The target was the DUF1798 domain-containing protein from Cytobacillus.

Target sequence: MNMMNKLAKHSKEMLMHLEWIEKRYIDGRKENKKADFFGEVKPYADKVKQELDVWKEEALHFLQSKATKKLWPMQINSAYDQIETCSIQAFYPETSKSRFTNQLQSAKYVVETLLRIVEESEV

Starting binder: DANELYELFALVMKYINPDDDDDDDDDDPPAAAARSSASSYPKRELLKPAVKFFRRVSDELEEERERA

Predicted structure:
Amino acid sequence: MNMMNKLAKHSKEMLMHLEWIEKRYIDGRKENKKADFFGEVKPYADKVKQELDVWKEEALHFLQSKATKKLWPMQINSAYDQIETCSIQAFYPETSKSRFTNQLQSAKYVVETLLRIVEESEV
Amino acid sequence: DANELYELFALVMKYINPDDDDDDDDDDPPAAAARSSASSYPKRELLKPAVKFFRRVSDELEEERERA
């Protein structure tokens, strides 16, 4: 399996995480739902970080090898930081909903844009 | 303990993303909010330090629990 197929797969998996993160945050706000730190918060944050490290390396390598003006490496670095933070914030609903949502949507835009570029390159 | 860690990081998350604009009854006048500065996002410069702190403390205390 080549690098573009791996990046597309990992980008789709990251989008699934972003959907879960958003749902967890919204559900937590509606239900005043706390979380078990070692049973839920830390295991999830660790899982996302492992996947983010791989995704970021593949994304930056792809952008270096593919001349495109649709997406820049700095956007990948920003999305990495935003997704890692969101994966923790998902369990802390007593924070600003509007700022959380803006951060999540900014990261989602980057991942979706990257996926489109990768899929167009596979044609 | 686990509850104390959860609440510690609740304070951290509130510091980088304070709930001082939780009026979300109207998402539709986005023009004013959309053109606002860093206040439309969590505190950007604090994201990496907060996550580093999270990892250091949570990793150390997880190790302590495994020894107990």

All structures and binding effects described here were computed, and none has been tested by experiment.

The first mutant, F54H, was strongly disfavored by the calculation. In the binder's second helix, F54 had rested against the target's F37, V41, K42, A45 and I88. Histidine gained a hydrogen bond to target Y92 but lost V41, K42 and A45. A smaller, polar ring probably filled this largely hydrophobic site poorly.

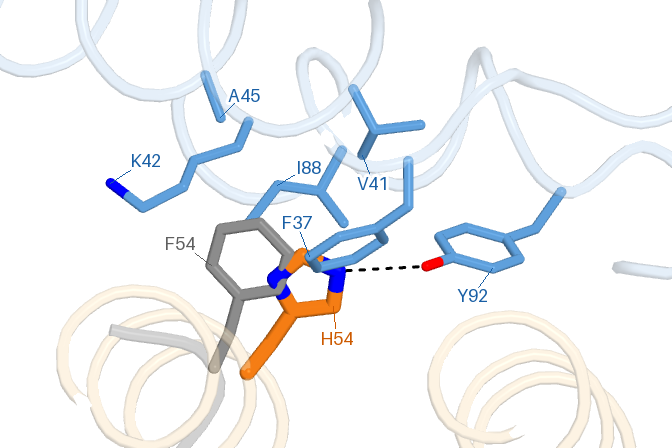
F54H near target F37, V41, K42, A45, I88 and Y92, with the old side chain gray, the new one orange and target residues blue. Each close-up shows one of several predicted models, with close polar atoms joined by dashes; a bond that most other predictions lack is treated as absent in the text.

S40Q+R44Q outperformed the starting design in silico and became the best design so far. Loop position 40 kept its backbone hydrogen bond to target N102, while position 44, in the second helix, traded a hydrogen bond to target S78 for one to Q103. Binder N17 also gained a hydrogen bond to target Q89. A neutral amide may have suited this glutamine-rich surface, though neither replacement was tested alone.

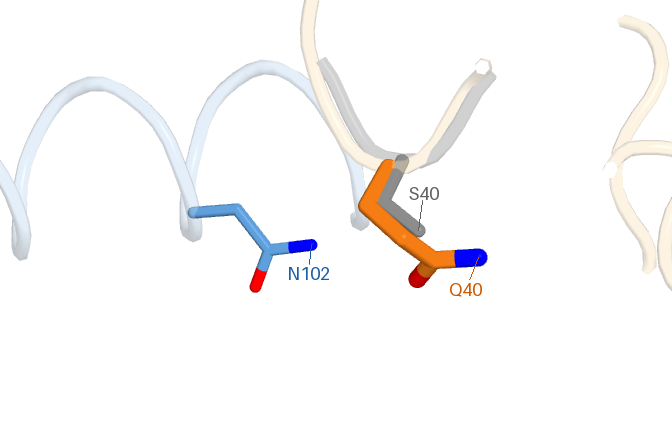
S40Q beside target N102.

With Y6L+D19L, computed binding went down. Y6, in the first helix, had touched target K34, A35, V41 and Y92 and hydrogen-bonded to the backbone of F91. Leucine, lacking the ring and hydroxyl, reached only F37. In the loop, L19 kept target T95 and added E94. Losing tyrosine was the likelier cause, but the pair left that unproven.

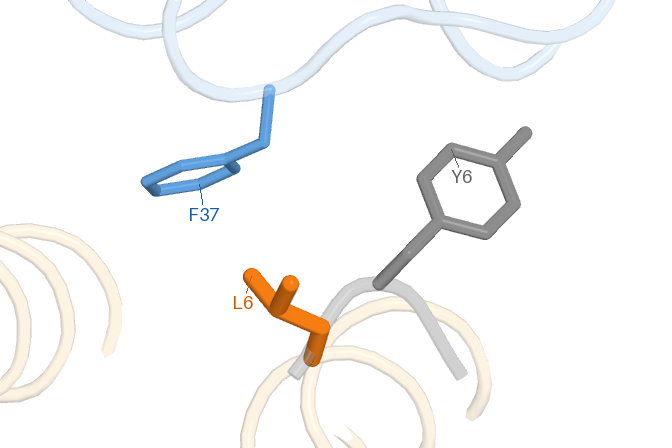
Y6L near target F37, with the old binder overlaid on the new pose.

D24E left computed binding about the same and was not kept. Neither acid made lasting contact with the target from this loop position, so the extra methylene had little to act on.

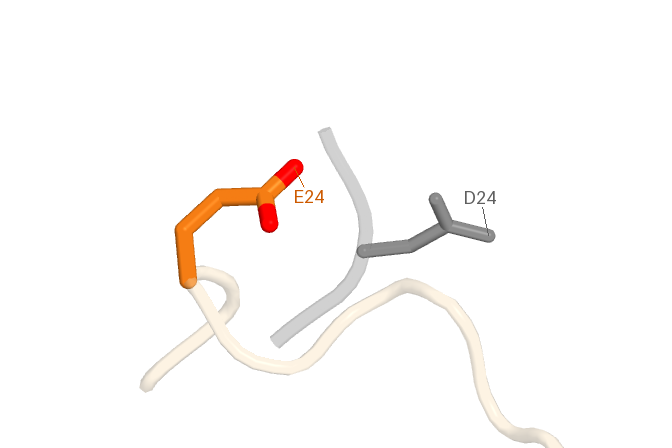
D24E, with the old binder overlaid on the new pose and no target residue close enough to draw.

N17H+D19Y was far less likely to bind, by the model. In the loop, N17 had hydrogen-bonded to target Q89 and the S96 backbone, and D19 had touched T95. The mutant could not be placed reliably, so its contacts were unknown. Two bulky rings might have crowded this closely fitted stretch.

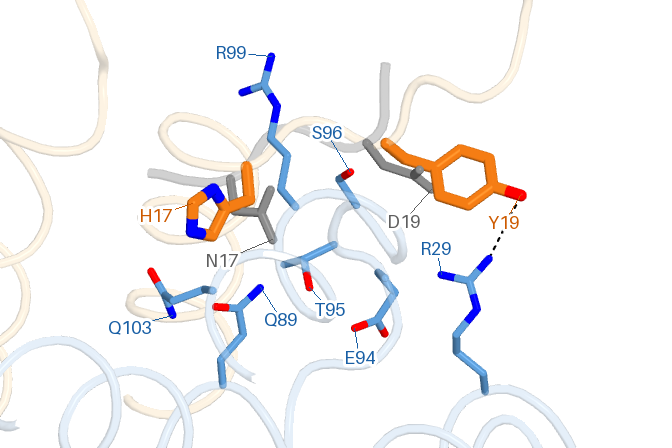
N17H+D19Y among target R29, Q89, E94, T95, S96, R99 and Q103.

F54W was predicted to diminish binding sharply. Tryptophan kept phenylalanine's partners on the target and added K42 and a hydrogen bond to Y92. However, binder L5 lost target F38, and Y6 lost A35 and V41. The larger ring may have disturbed the seating of the first helix, a reminder that local gains can carry costs elsewhere.

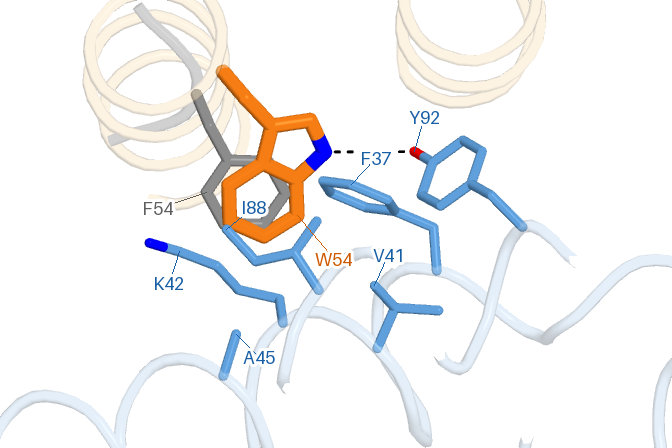
F54W with target F37, V41, K42, A45, I88 and Y92.

A2G made little difference to computed binding and was set aside. Near the start of the first helix, alanine had leaned on target F38, whereas glycine only grazed F37 and F38. That methyl contact apparently mattered little.

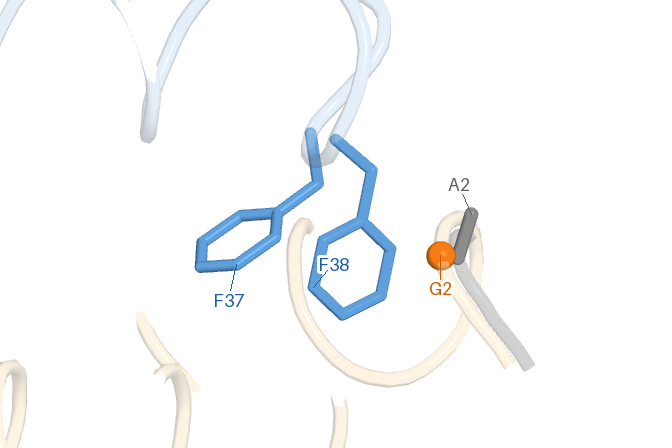
A2G beside target F37 and F38.

For M13L, computed binding fell steeply. From the first helix, methionine had lain against target I88, Q89 and Y92, but the leucine mutant gave no dependable pose. Although both residues are hydrophobic, leucine is shorter and branched, and perhaps could not follow the same surface.

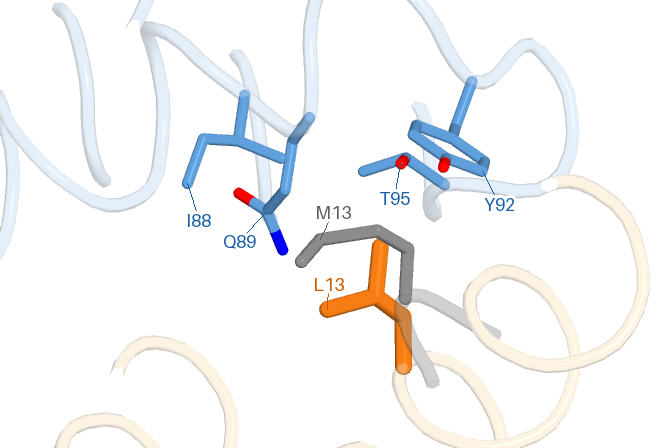
M13L near target I88, Q89, Y92 and T95.

L5F+K14N, both in the first helix, underperformed by a wide margin in silico. L5 had touched target F37 and F38, but phenylalanine kept only F37. Asparagine replaced the salt bridge between K14 and target E94 with a hydrogen bond to that residue's backbone. Either the altered hydrophobic fit or the lost charge pair could have been responsible.

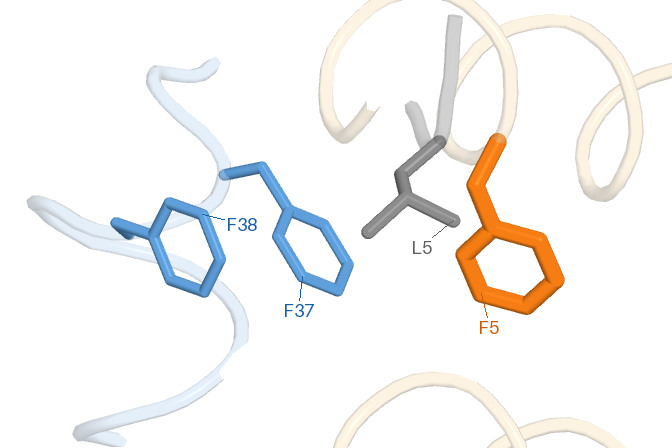
L5F beside target F37 and F38.

L61W was favored by the calculation and joined S40Q+R44Q in the best design so far. From the second helix, both leucine and tryptophan merely brushed target F38, so the contacts did not explain the gain.

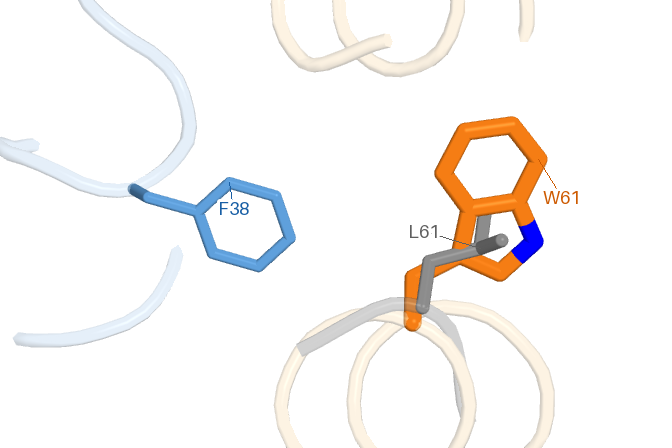
L61W near target F38.

M13L+D28P was heavily disfavored by the calculation. L13 touched target Q89 and Y92 but missed I88, while loop position 28 had no stable partner before or after. The binder also lost the salt bridge from K14 to target E94 and the hydrogen bond from N17 to Q89. Given its earlier result alone, M13L was the likely cause.

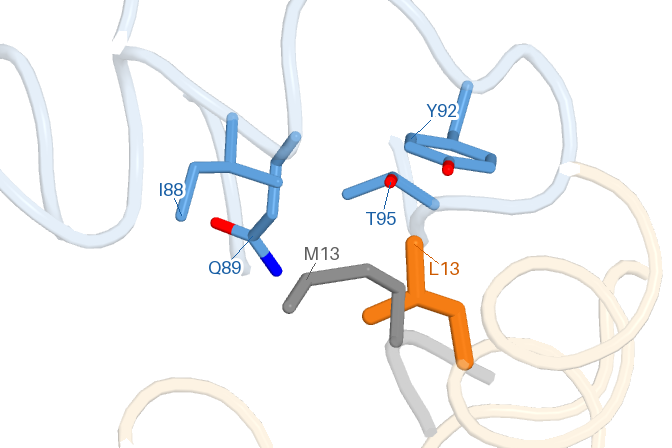
M13L with target I88, Q89, Y92 and T95.

L47G+V51K made the design much less likely to bind, by the model. In the second helix, L47 had covered target D81, Q82 and T85, and V51 had met E84. No trustworthy pose emerged for the mutant. Glycine removes side-chain packing and tends to weaken helices, and lysine might have been awkward to fit despite the nearby acids, but their effects could not be separated.

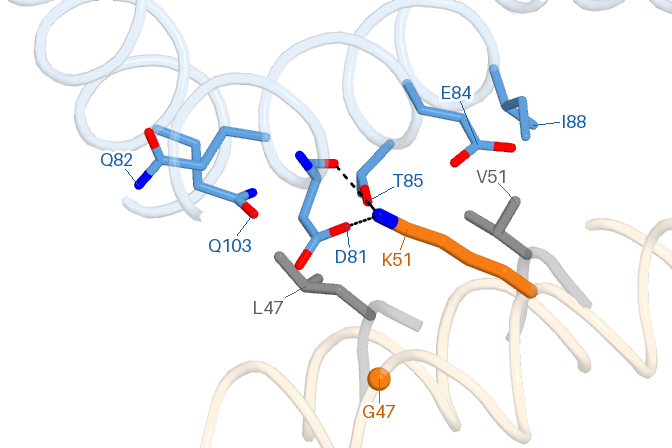
L47G+V51K near target D81, Q82, E84, T85, I88 and Q103.

N17S sent computed binding far down. Serine kept the backbone-to-backbone hydrogen bond with target S96 but lost asparagine's other contacts with Q89, T95 and S96. Binder P18 and D20 also let go of target R99. Asparagine's length and amide group seemed to anchor the loop, consistent with the earlier result for N17H+D19Y.

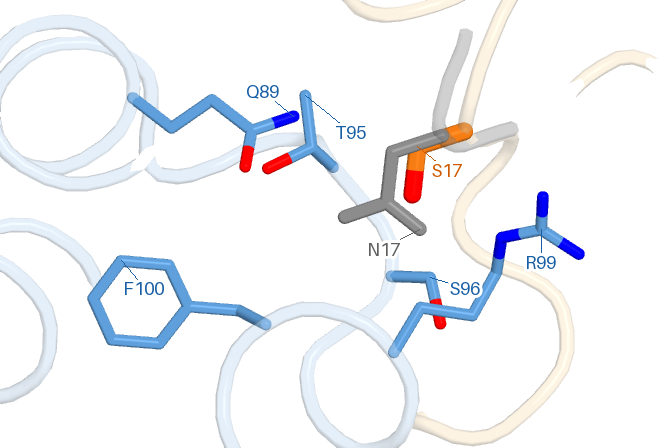
N17S among target Q89, T95, S96, R99 and F100.

I16L+F54W was predicted to weaken binding greatly. At the end of the first helix, I16 had only skimmed target T85 and Q89, and leucine made no persistent contact. W54 exchanged target V41 for K42, while binder F9 lost F37 and M13 lost I88. Since F54W had already been costly alone, the result said little about I16L.

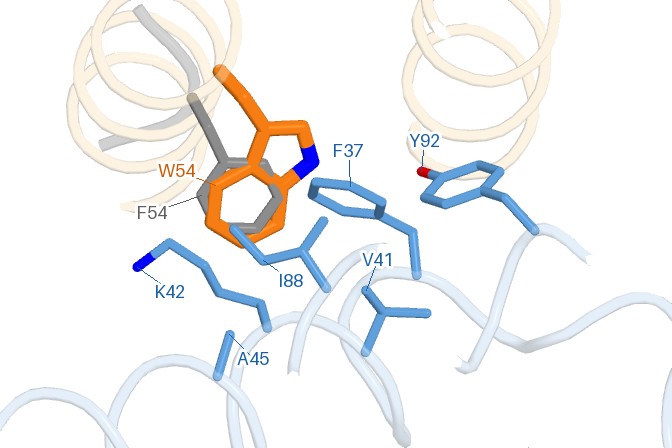
F54W beside target F37, V41, K42, A45, I88 and Y92.

R55K underperformed markedly in silico, despite preserving the charge. From the second helix, arginine had formed salt bridges with target D46 and E84, hydrogen-bonded to the A45 backbone and rested against K49. Lysine retained only the bridge to D46. Arginine's broad guanidinium group could probably span partners that a single amine could not.

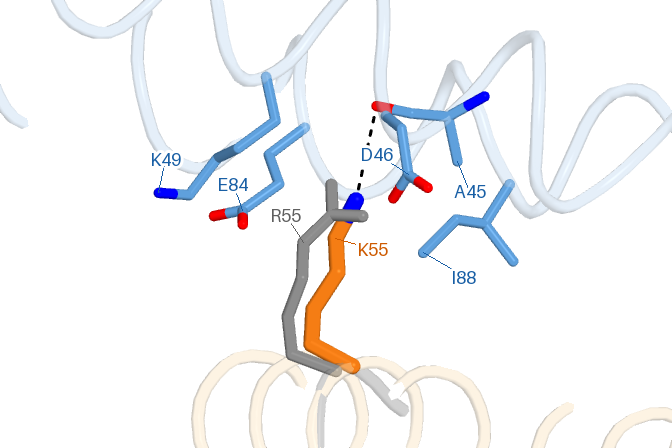
R55K among target A45, D46, K49, E84 and I88.

With N3Q+M13L, computed binding dropped a long way. Early in the first helix, N3 had no regular partner, and glutamine scarcely reached target A35. The pose shifted, leaving L13 against only target Y92 and breaking the salt bridge from binder K14 to E94. Leucine at position 13 was again the probable cause.

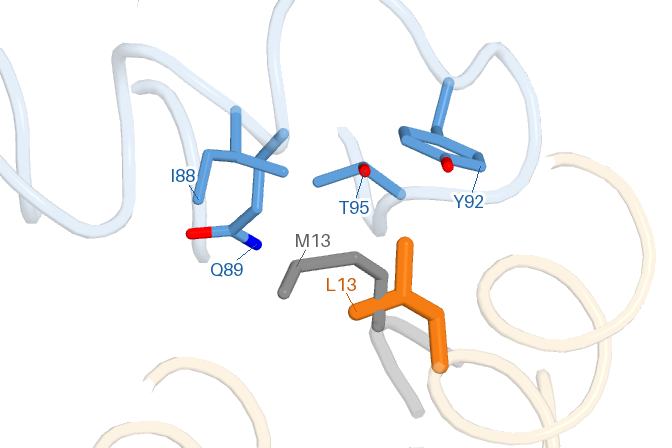
M13L beside target I88, Q89, Y92 and T95.

E7D performed about as well in silico as the best design so far and was not adopted. The shorter acid in the first helix still formed a salt bridge with target K34, suggesting that this flexible lysine could accommodate either length.

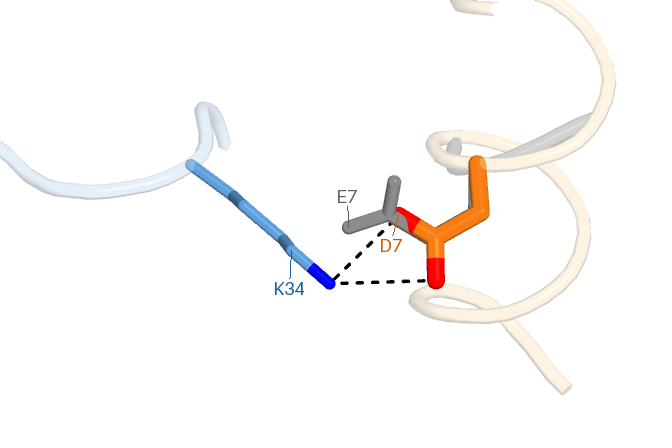
E7D with target K34.

F54W, now in the design carrying W61, was again strongly disfavored by the calculation. Tryptophan touched target F37, K42, A45 and I88 but not V41, while binder Y6 lost its hydrogen bond to Y92 and M13 lost I88. Every replacement at position 54, smaller or larger, had cost the first helix some contacts, suggesting that phenylalanine's fit helped seat both helices.

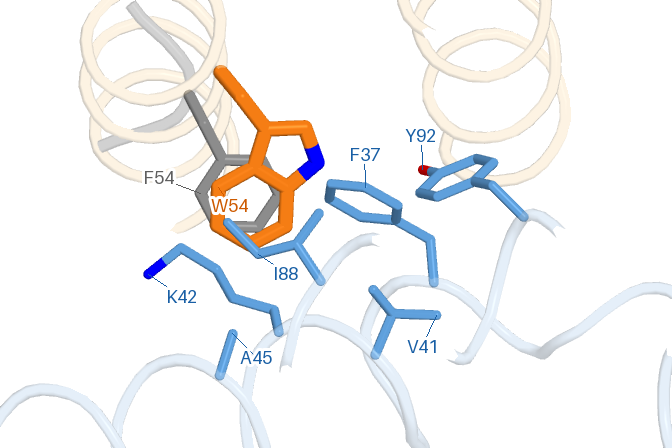
F54W among target F37, V41, K42, A45, I88 and Y92.

The best design overall carried S40Q+R44Q+L61W. It was far more likely to bind than the starting design, by the model, and its interface was predicted with confidence.

Final binder: DANELYELFALVMKYINPDDDDDDDDDDPPAAAARSSASQYPKQELLKPAVKFFRRVSDEWEEERERA

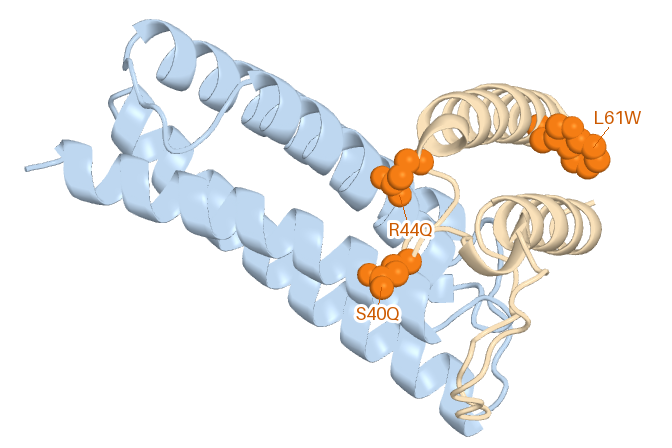
The final complex, with the target pale blue, the binder pale orange and side chains that differ from the start shown as orange spheres.

Taken together, the predictions favored a binder that closely fitted the target's hydrophobic surface around F37, V41, I88 and Y92, using phenylalanine at binder position 54 and methionine at 13. Around that core, they favored asparagine at 17 against target Q89 and S96, and arginine at 55 linking target D46 and E84. Evidence from paired replacements was less certain, but supported keeping binder L5, Y6, L47 and V51, along with K14 opposite target E94. Glutamines at 40 and 44 were favored together, and tryptophan at 61 was favored for unclear reasons, while positions 2, 7 and 24 tolerated the small changes tried. The main thing to avoid was a seemingly conservative replacement at a closely fitted position: F54H, F54W, M13L, N17S and R55K each carried a large predicted cost in binding.